Side-chain swaps in an antibody Fv against zebrafish TBCC domain-containing protein 1

Target, TBCC domain-containing protein 1 (tbccd1) of Danio rerio, possibly a single domain, with residues written unprefixed: PPGSRLVLMSQVCKQTLAKDSEKLNDVNIKLHRCSEAFIYLLSPLWSVTLDKCRNSTLVLGPVRTSVHIQSCENVRVVCVAGRLTIGGSFNCTIHSLTPTRPLLLPGNASLTLGPFHTQYPTLEDHMASAGLAVVPNLWNQPLLFGV

Starting Fv, with heavy (H:) and light (L:) chains each numbered sequentially: VH: QVQLVQSGAEVKKPGASVKVSCKASGYTFTRYAMNWMRQAPGQGLEWMGWISPIFGIEKYADKFQGRVTFTLDTSISTAYMELSRLRSDDTAVYYCARDYGFTWEFDYWGQGTLVTVSS VL: DVVMTQSPLSLPVTLGQPASISCRSSQSLVHSDGKTYLHWYLQKPGQSPQLLIYKVSNRDSGVPDRFSGSGSGTDFTLKISRVEAEDVGVYYCMQGTYYPYTFGQGTKLEIK

Structure prediction before any mutation:
Amino acid sequence: PPGSRLVLMSQVCKQTLAKDSEKLNDVNIKLHRCSEAFIYLLSPLWSVTLDKCRNSTLVLGPVRTSVHIQSCENVRVVCVAGRLTIGGSFNCTIHSLTPTRPLLLPGNASLTLGPFHTQYPTLEDHMASAGLAVVPNLWNQPLLFGV
Amino acid sequence: QVQLVQSGAEVKKPGASVKVSCKASGYTFTRYAMNWMRQAPGQGLEWMGWISPIFGIEKYADKFQGRVTFTLDTSISTAYMELSRLRSDDTAVYYCARDYGFTWEFDYWGQGTLVTVSS
Amino acid sequence: DVVMTQSPLSLPVTLGQPASISCRSSQSLVHSDGKTYLHWYLQKPGQSPQLLIYKVSNRDSGVPDRFSGSGSGTDFTLKISRVEAEDVGVYYCMQGTYYPYTFGQGTKLEIK
Repeated sequence: PPGSRLVLMSQVCKQTLAKDSEKLNDVNIKLHRCSEAFIYLLSPLWSVTLDKCRNSTLVLGPVRTSVHIQSCENVRVVCVAGRLTIGGSFNCTIHSLTPTRPLLLPGNASLTLGPFHTQYPTLEDHMASAGLAVVPNLWNQPLLFGV
Repeated sequence: QVQLVQSGAEVKKPGASVKVSCKASGYTFTRYAMNWMRQAPGQGLEWMGWISPIFGIEKYADKFQGRVTFTLDTSISTAYMELSRLRSDDTAVYYCARDYGFTWEFDYWGQGTLVTVSS
Repeated sequence: DVVMTQSPLSLPVTLGQPASISCRSSQSLVHSDGKTYLHWYLQKPGQSPQLLIYKVSNRDSGVPDRFSGSGSGTDFTLKISRVEAEDVGVYYCMQGTYYPYTFGQGTKLEIK
């Protein structure tokens, strides 16, 4: 069933990891301690957590529920997501399309938020699969919580 | 069918810059990353980096960081590599090559562009 | 950087005889996705390199079945079961697992 599986990608270092397989459809992804990596997950996903990643670039297919970015440093994330939460992160850049206000938790510094700017051939189909095909973009309306 | 055609040979002085073009045809240009390699006379191959038209993202090998710039013109399916502050040891044949889906399989290569750096 | 070491660097072969080229990496080429991004290219005289074998053992389209690749981890081999005149050139192994991507020094195959 959708959202029932977790795929852990730990310590991806100095590599490009690119996946566009239907095997990732509706999967929860955790990226943990990745560094100096370019990671492309071009499938409709259920949720994504980035934890303790550094010096990396992440390009995600549309994420039905949430993208959580926590304890990251020098990371660039490009995503379409139902929700976006960022905490404890330094010198990160997030380009997003999200219909909810990005939630900024304590511990962030030097964050840059921007609008989603990426295209790929199946993007629109993947957005439809994730329930995000026709949604407003609230990337520039963050909500500060507990700061 | 798939074809990568590079610009012609160049002779440059030390300190100058060179810009090599690579025009693609026979495939959907925006679906594949373009890699650049070079080969000094009588030597092996050296990877310089890649640029992806899908995401507007590039990666340079550390050795060339700060001296090389990759760009694309998707309207004419052309990739460019510019190398600045040329030295005599930059004399090489420069190749573009298509990367099939980020698999590092360079399945089609350009014909090569000789760049000679001499005083 | 991952160092790719080929042997031999020069390989004279009699037509019709087998040939074998070794490629060793300074660290495992097993990617975090479980695949091994070790590739073989042939550069015929006066030509651009061309892909022969990708991901250790898969022949590219149009490559004759006398070419085969094998190996794992850090040790890899390209074999030609019966060398033909068109096989002359320089063979390179290449790793695409870790930045920067690196090539072996090349093995020059010649007909003696």

All structures and binding outcomes here are computed rather than measured.

1. The predicted consequence of H:I57T, H:E58T and H:K59R is slightly weakened binding. In CDR-H2, H:Ile57 rests against the target's Phe38 and Thr57, whereas the smaller threonine only grazes them and Tyr40. H:Arg59 lies against Phe38 as the lysine does, and H:Thr58 remains peripheral. Lost hydrophobic packing may explain the decline, and the starting design is kept.

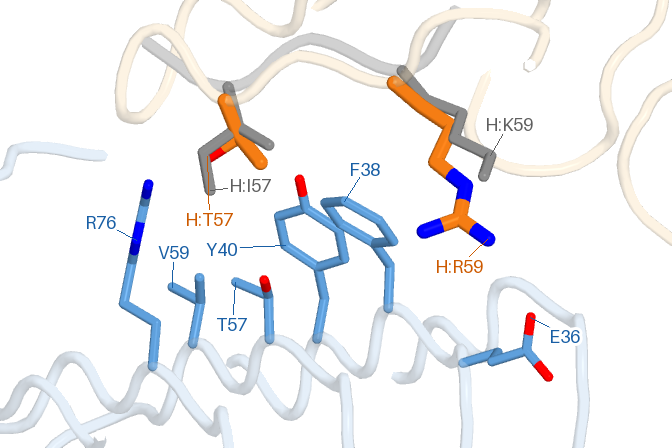
H:I57T and H:K59R near Phe38, Tyr40 and Thr57, with old side chains gray, new ones orange and target residues blue. Dashes in these pictures mark polar contacts in a single prediction; the text follows the consensus of the predictions, so the two can differ.

2. This design combines H:I57T, H:T103K and L:D33E, and the computed verdict is stabilizing for binding. H:Thr57 again gives up the isoleucine's packing, but now hydrogen-bonds to Tyr40, which may repay the loss. H:Lys103 makes no lasting contact, and L:Glu33 lies against Leu17 just as the aspartate does. No swap can be credited alone, and all three carry forward.

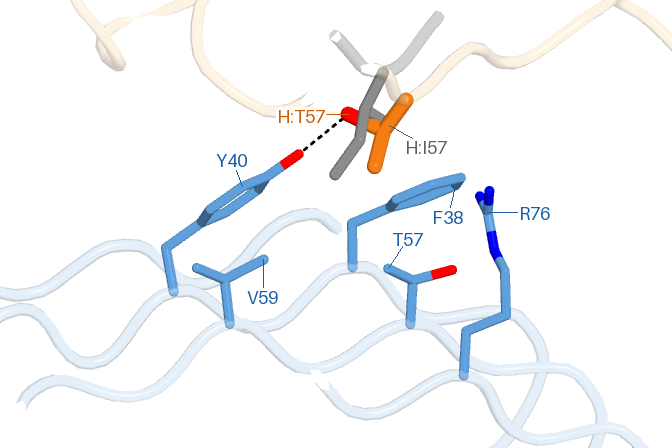
H:I57T beside Phe38, Tyr40 and Thr57.

3. Against this target, H:T30S, H:M34I and L:G34D are predicted to be unfavorable. None of these positions engages the target before or after, but their neighbors change: L:Glu33 gains contact with Lys19, while the backbone of L:Ser32 loses its hydrogen bond to Gln15. Replacing a flexible glycine may distort CDR-L1. The swaps are dropped.

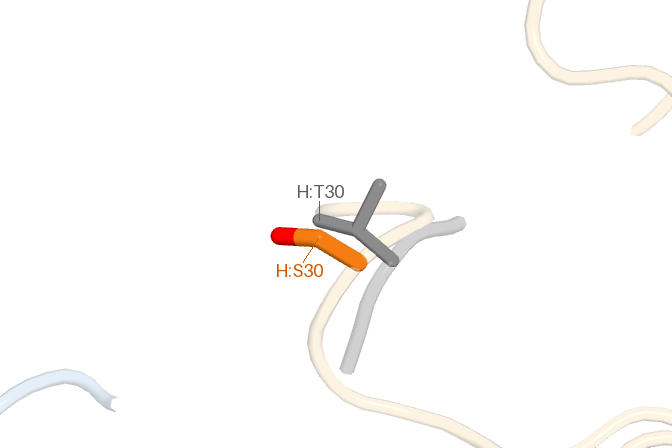
H:T30S, with no target residue near enough to show.

4. The modelled consequence of H:G101S alone is probably weakened binding. Neither residue holds a contact with the target, yet L:Tyr99 loses its packing against Phe38. CDR-H3 may need the small size or backbone freedom of glycine here, though the link is indirect. Design 2 remains the best so far.

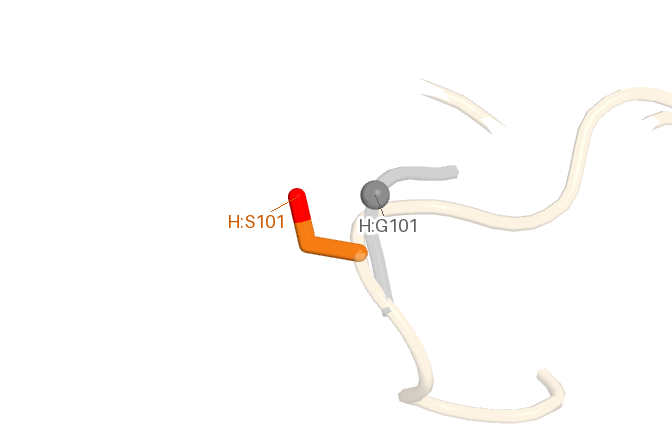
H:G101S, with no target residue in drawing range.

5. For H:N35H with L:E33D, the predicted verdict is slightly stabilizing. The restored L:Asp33 only brushes Leu17 and Lys19, where the longer glutamate sits against Leu17. H:His35, like the asparagine, has no steady partner on the target. The gain may come from a new hydrogen bond between the L:Thr97 backbone and Gln15. Both swaps enter the best design so far.

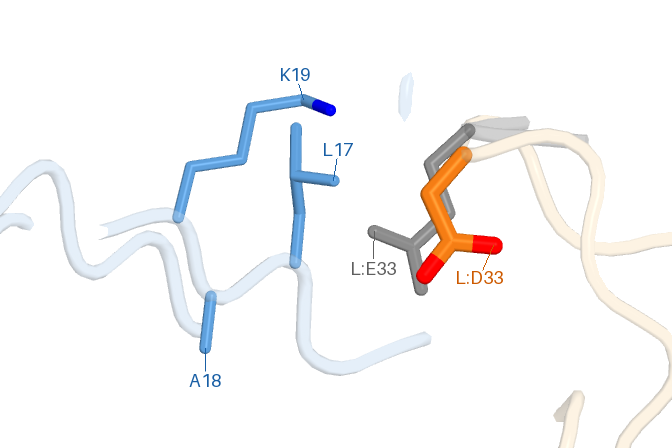
L:E33D beside Leu17, Ala18 and Lys19.

6. H:A33Y and H:H35N are computed to be unfavorable for binding. Unlike alanine, H:Tyr33 reaches Tyr40 and hydrogen-bonds to it, while H:Asn35 stays out of contact. Meanwhile, Leu42 loses H:Phe55 and meets H:Phe102 instead. The bulky ring may unsettle the surrounding aromatics at a cost its hydrogen bond cannot cover. Neither swap is kept.

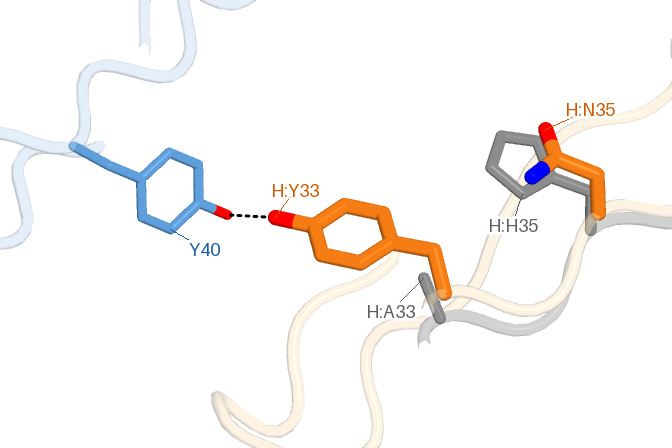
H:A33Y and H:H35N with the target's Tyr40.

7. The expected consequence of H:A33V, H:H35N and H:K103R is preserved binding. None of the old or new side chains engages the target. Because H:H35N recurs here without evident harm, the tyrosine becomes the likelier cause of the decline in design 6. Design 5 stays in place.

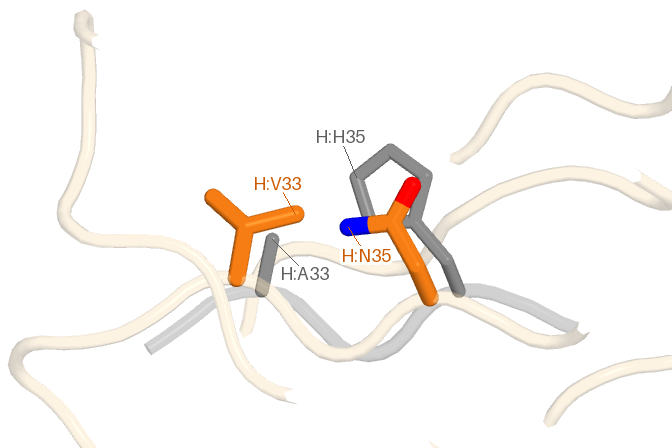
H:A33V and H:H35N, with no target residue close enough to appear.

8. With H:A33V, H:H35N and H:S52N, the computed verdict is neutral for binding. Only H:Asn52 reaches the target, forming a hydrogen bond to Tyr40 that serine lacks. Elsewhere, H:Phe102 picks up Leu42 and L:Tyr98 lets go of Gln15. These changes may cancel, and a new hydrogen bond often merely replaces one to water. Design 5 is retained.

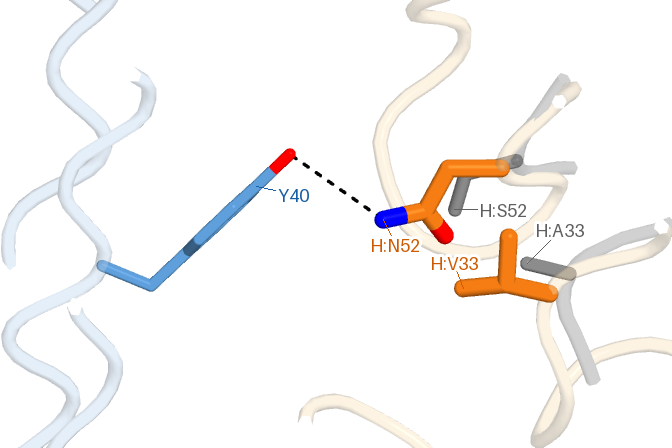
H:S52N and H:A33V with the target's Tyr40.

9. H:H35N and H:E105Y have essentially no predicted effect. Neither position contacts the target steadily, but the aromatic packing shifts: H:Phe55 trades Thr118 for Tyr120, H:Trp104 gains Ala18, and H:Phe102 leaves Tyr40. The exchanges appear to balance, and the swaps are set aside.

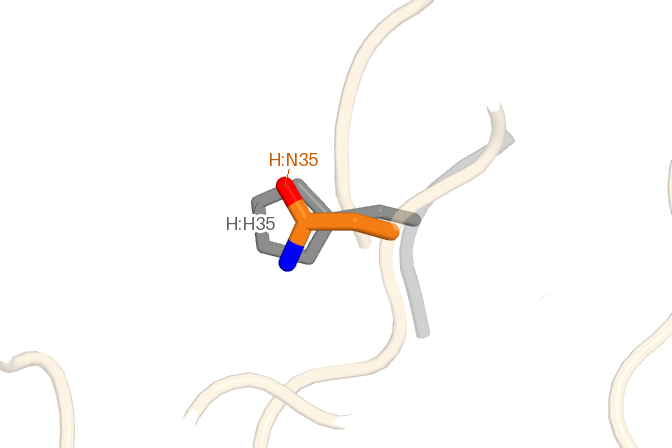
H:H35N, with no target residue near enough to draw.

10. The predicted consequence of H:A33V, H:G56D and H:Y100W is slightly strengthened binding. H:Asp56 keeps the backbone hydrogen bond that glycine makes to Arg76, and the other positions remain without steady contacts. An acidic group near arginine could be electrostatically helpful, but no salt bridge appears, so the contacts leave the gain unexplained. This becomes the best design so far.

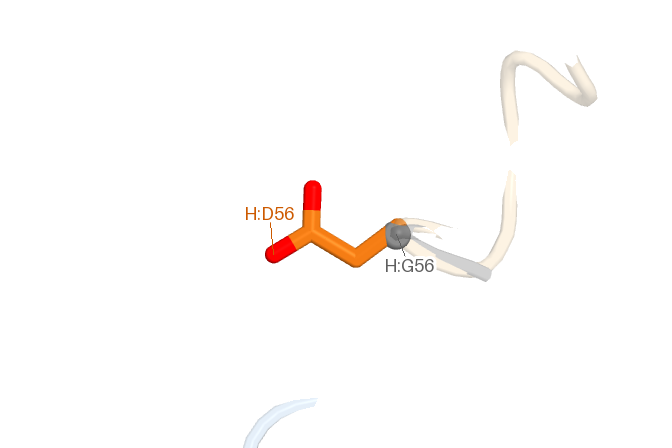
H:G56D, shown without target residues.

11. For H:T57E, H:F102H and L:S32N, the modelled verdict is slightly destabilizing. H:Glu57 exchanges the hydrogen bond to Tyr40 for a salt bridge with Arg76. The smaller, more polar H:His102 keeps Thr16 but loses Tyr40. L:Asn32 settles against Val12, giving up serine's hydrogen bonding to Gln15. L:Thr97 also loses Gln15, and H:Asp62 comes close to the like-charged Glu36. Together these costs seem to outweigh the salt bridge, and design 10 stands.

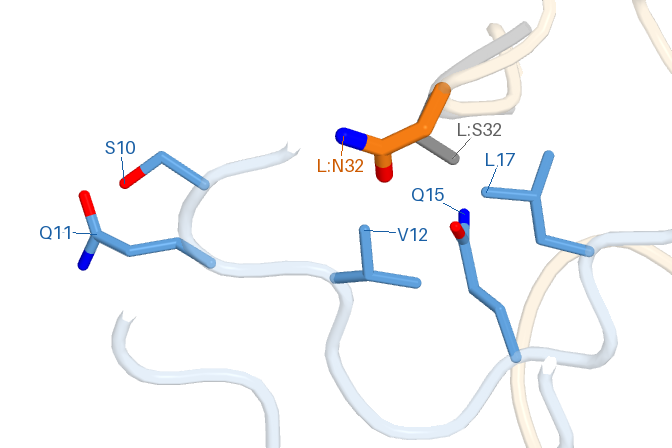
L:S32N near Val12, Gln15 and Leu17.

12. H:T30S and H:H35N leave predicted binding about the same. Both positions stay out of steady contact, although H:Phe102 gains packing against Ala18. The histidine adopted in design 5 therefore looks dispensable, but the best design so far is unchanged.

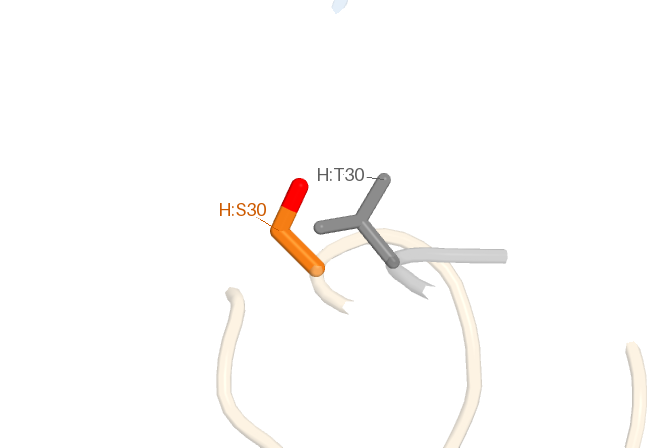
H:T30S, with no target residue within drawing distance.

13. The computed consequence of L:H31F and L:D33W is greatly weakened binding. L:His31 nestles against Gln15 and Leu17 and hydrogen-bonds to the Thr16 backbone, while L:Asp33 only skims Leu17. After the swaps, the Fv cannot be placed reliably on the target, so the new contacts are unknown. A phenylalanine side chain cannot make that hydrogen bond, and tryptophan may crowd the loop; either or both could be responsible. Both are discarded.

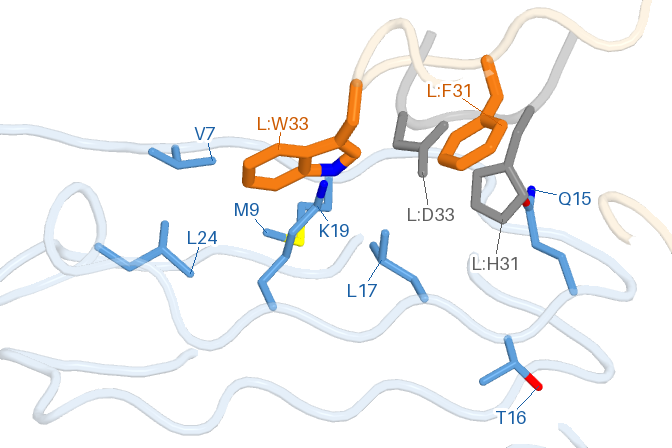
L:H31F and L:D33W with Gln15, Thr16, Leu17 and Lys19.

14. With H:T30S and H:W100Y, the predicted verdict is neutral for binding. Neither position engages the target, and H:Phe102 again picks up Ala18. Since H:Trp100 seems replaceable and H:A33V appears in neutral designs, H:G56D is a plausible but unproven source of the gain in design 10. Neither new swap is adopted.

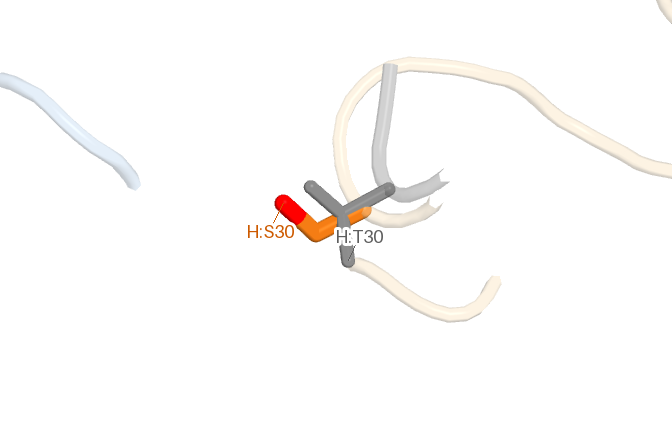
H:T30S, with no target residue close enough to include.

Design 10 is the best overall. It carries H:A33V, H:N35H, H:G56D, H:I57T, H:Y100W and H:T103K with the original light chain. Its predicted binding is far better than that of the starting design, and its interface is modelled with moderate confidence.

Final sequence: VH: QVQLVQSGAEVKKPGASVKVSCKASGYTFTRYVMHWMRQAPGQGLEWMGWISPIFDTEKYADKFQGRVTFTLDTSISTAYMELSRLRSDDTAVYYCARDWGFKWEFDYWGQGTLVTVSS VL: DVVMTQSPLSLPVTLGQPASISCRSSQSLVHSDGKTYLHWYLQKPGQSPQLLIYKVSNRDSGVPDRFSGSGSGTDFTLKISRVEAEDVGVYYCMQGTYYPYTFGQGTKLEIK

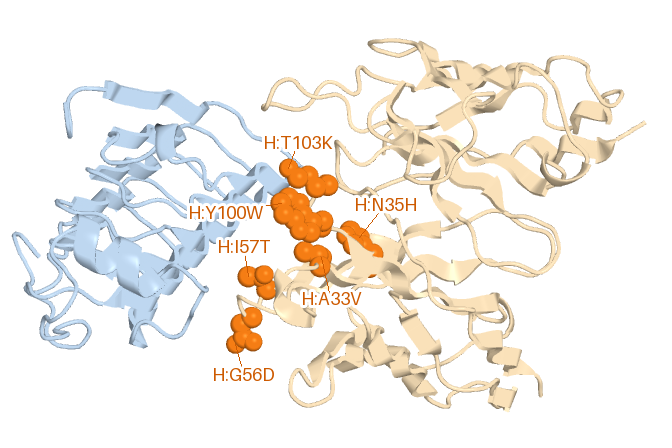
The final complex, with the target pale blue, the binder pale orange and side chains that differ from the start as orange spheres.

The predictions favor a binder that meets the target's Lys14 to Leu17 stretch with well-placed hydrogen bonds. L:His31 bonds to the Thr16 backbone, L:Ser32 and the L:Thr97 backbone hold Gln15, and L:Tyr99 bonds to Thr16 and the Lys14 backbone while leaning on Phe38. A small hydroxyl side chain and rings capable of hydrogen bonding appear to suit this stretch.

On the adjoining hydrophobic surface, the favored designs keep their aromatics: H:Trp50 on Phe38, H:Phe55 across Tyr40, Leu42, Val59 and Tyr120, H:Phe102 on Thr16 and Tyr40, and H:Trp104 on Thr16. Alongside them, the small polar H:Thr57 bonds to Tyr40 and the H:Asp56 backbone to Arg76.

The predictions weigh most heavily against replacing L:His31 and L:Asp33 together with large hydrophobic rings. More tentatively, they disfavor tyrosine in place of H:Val33 and the loss of H:Gly101 or L:Gly34. An added hydrogen bond or salt bridge brings no predicted gain in the designs where it accompanies the loss of established contacts with Gln15 or the displacement of H:Phe55.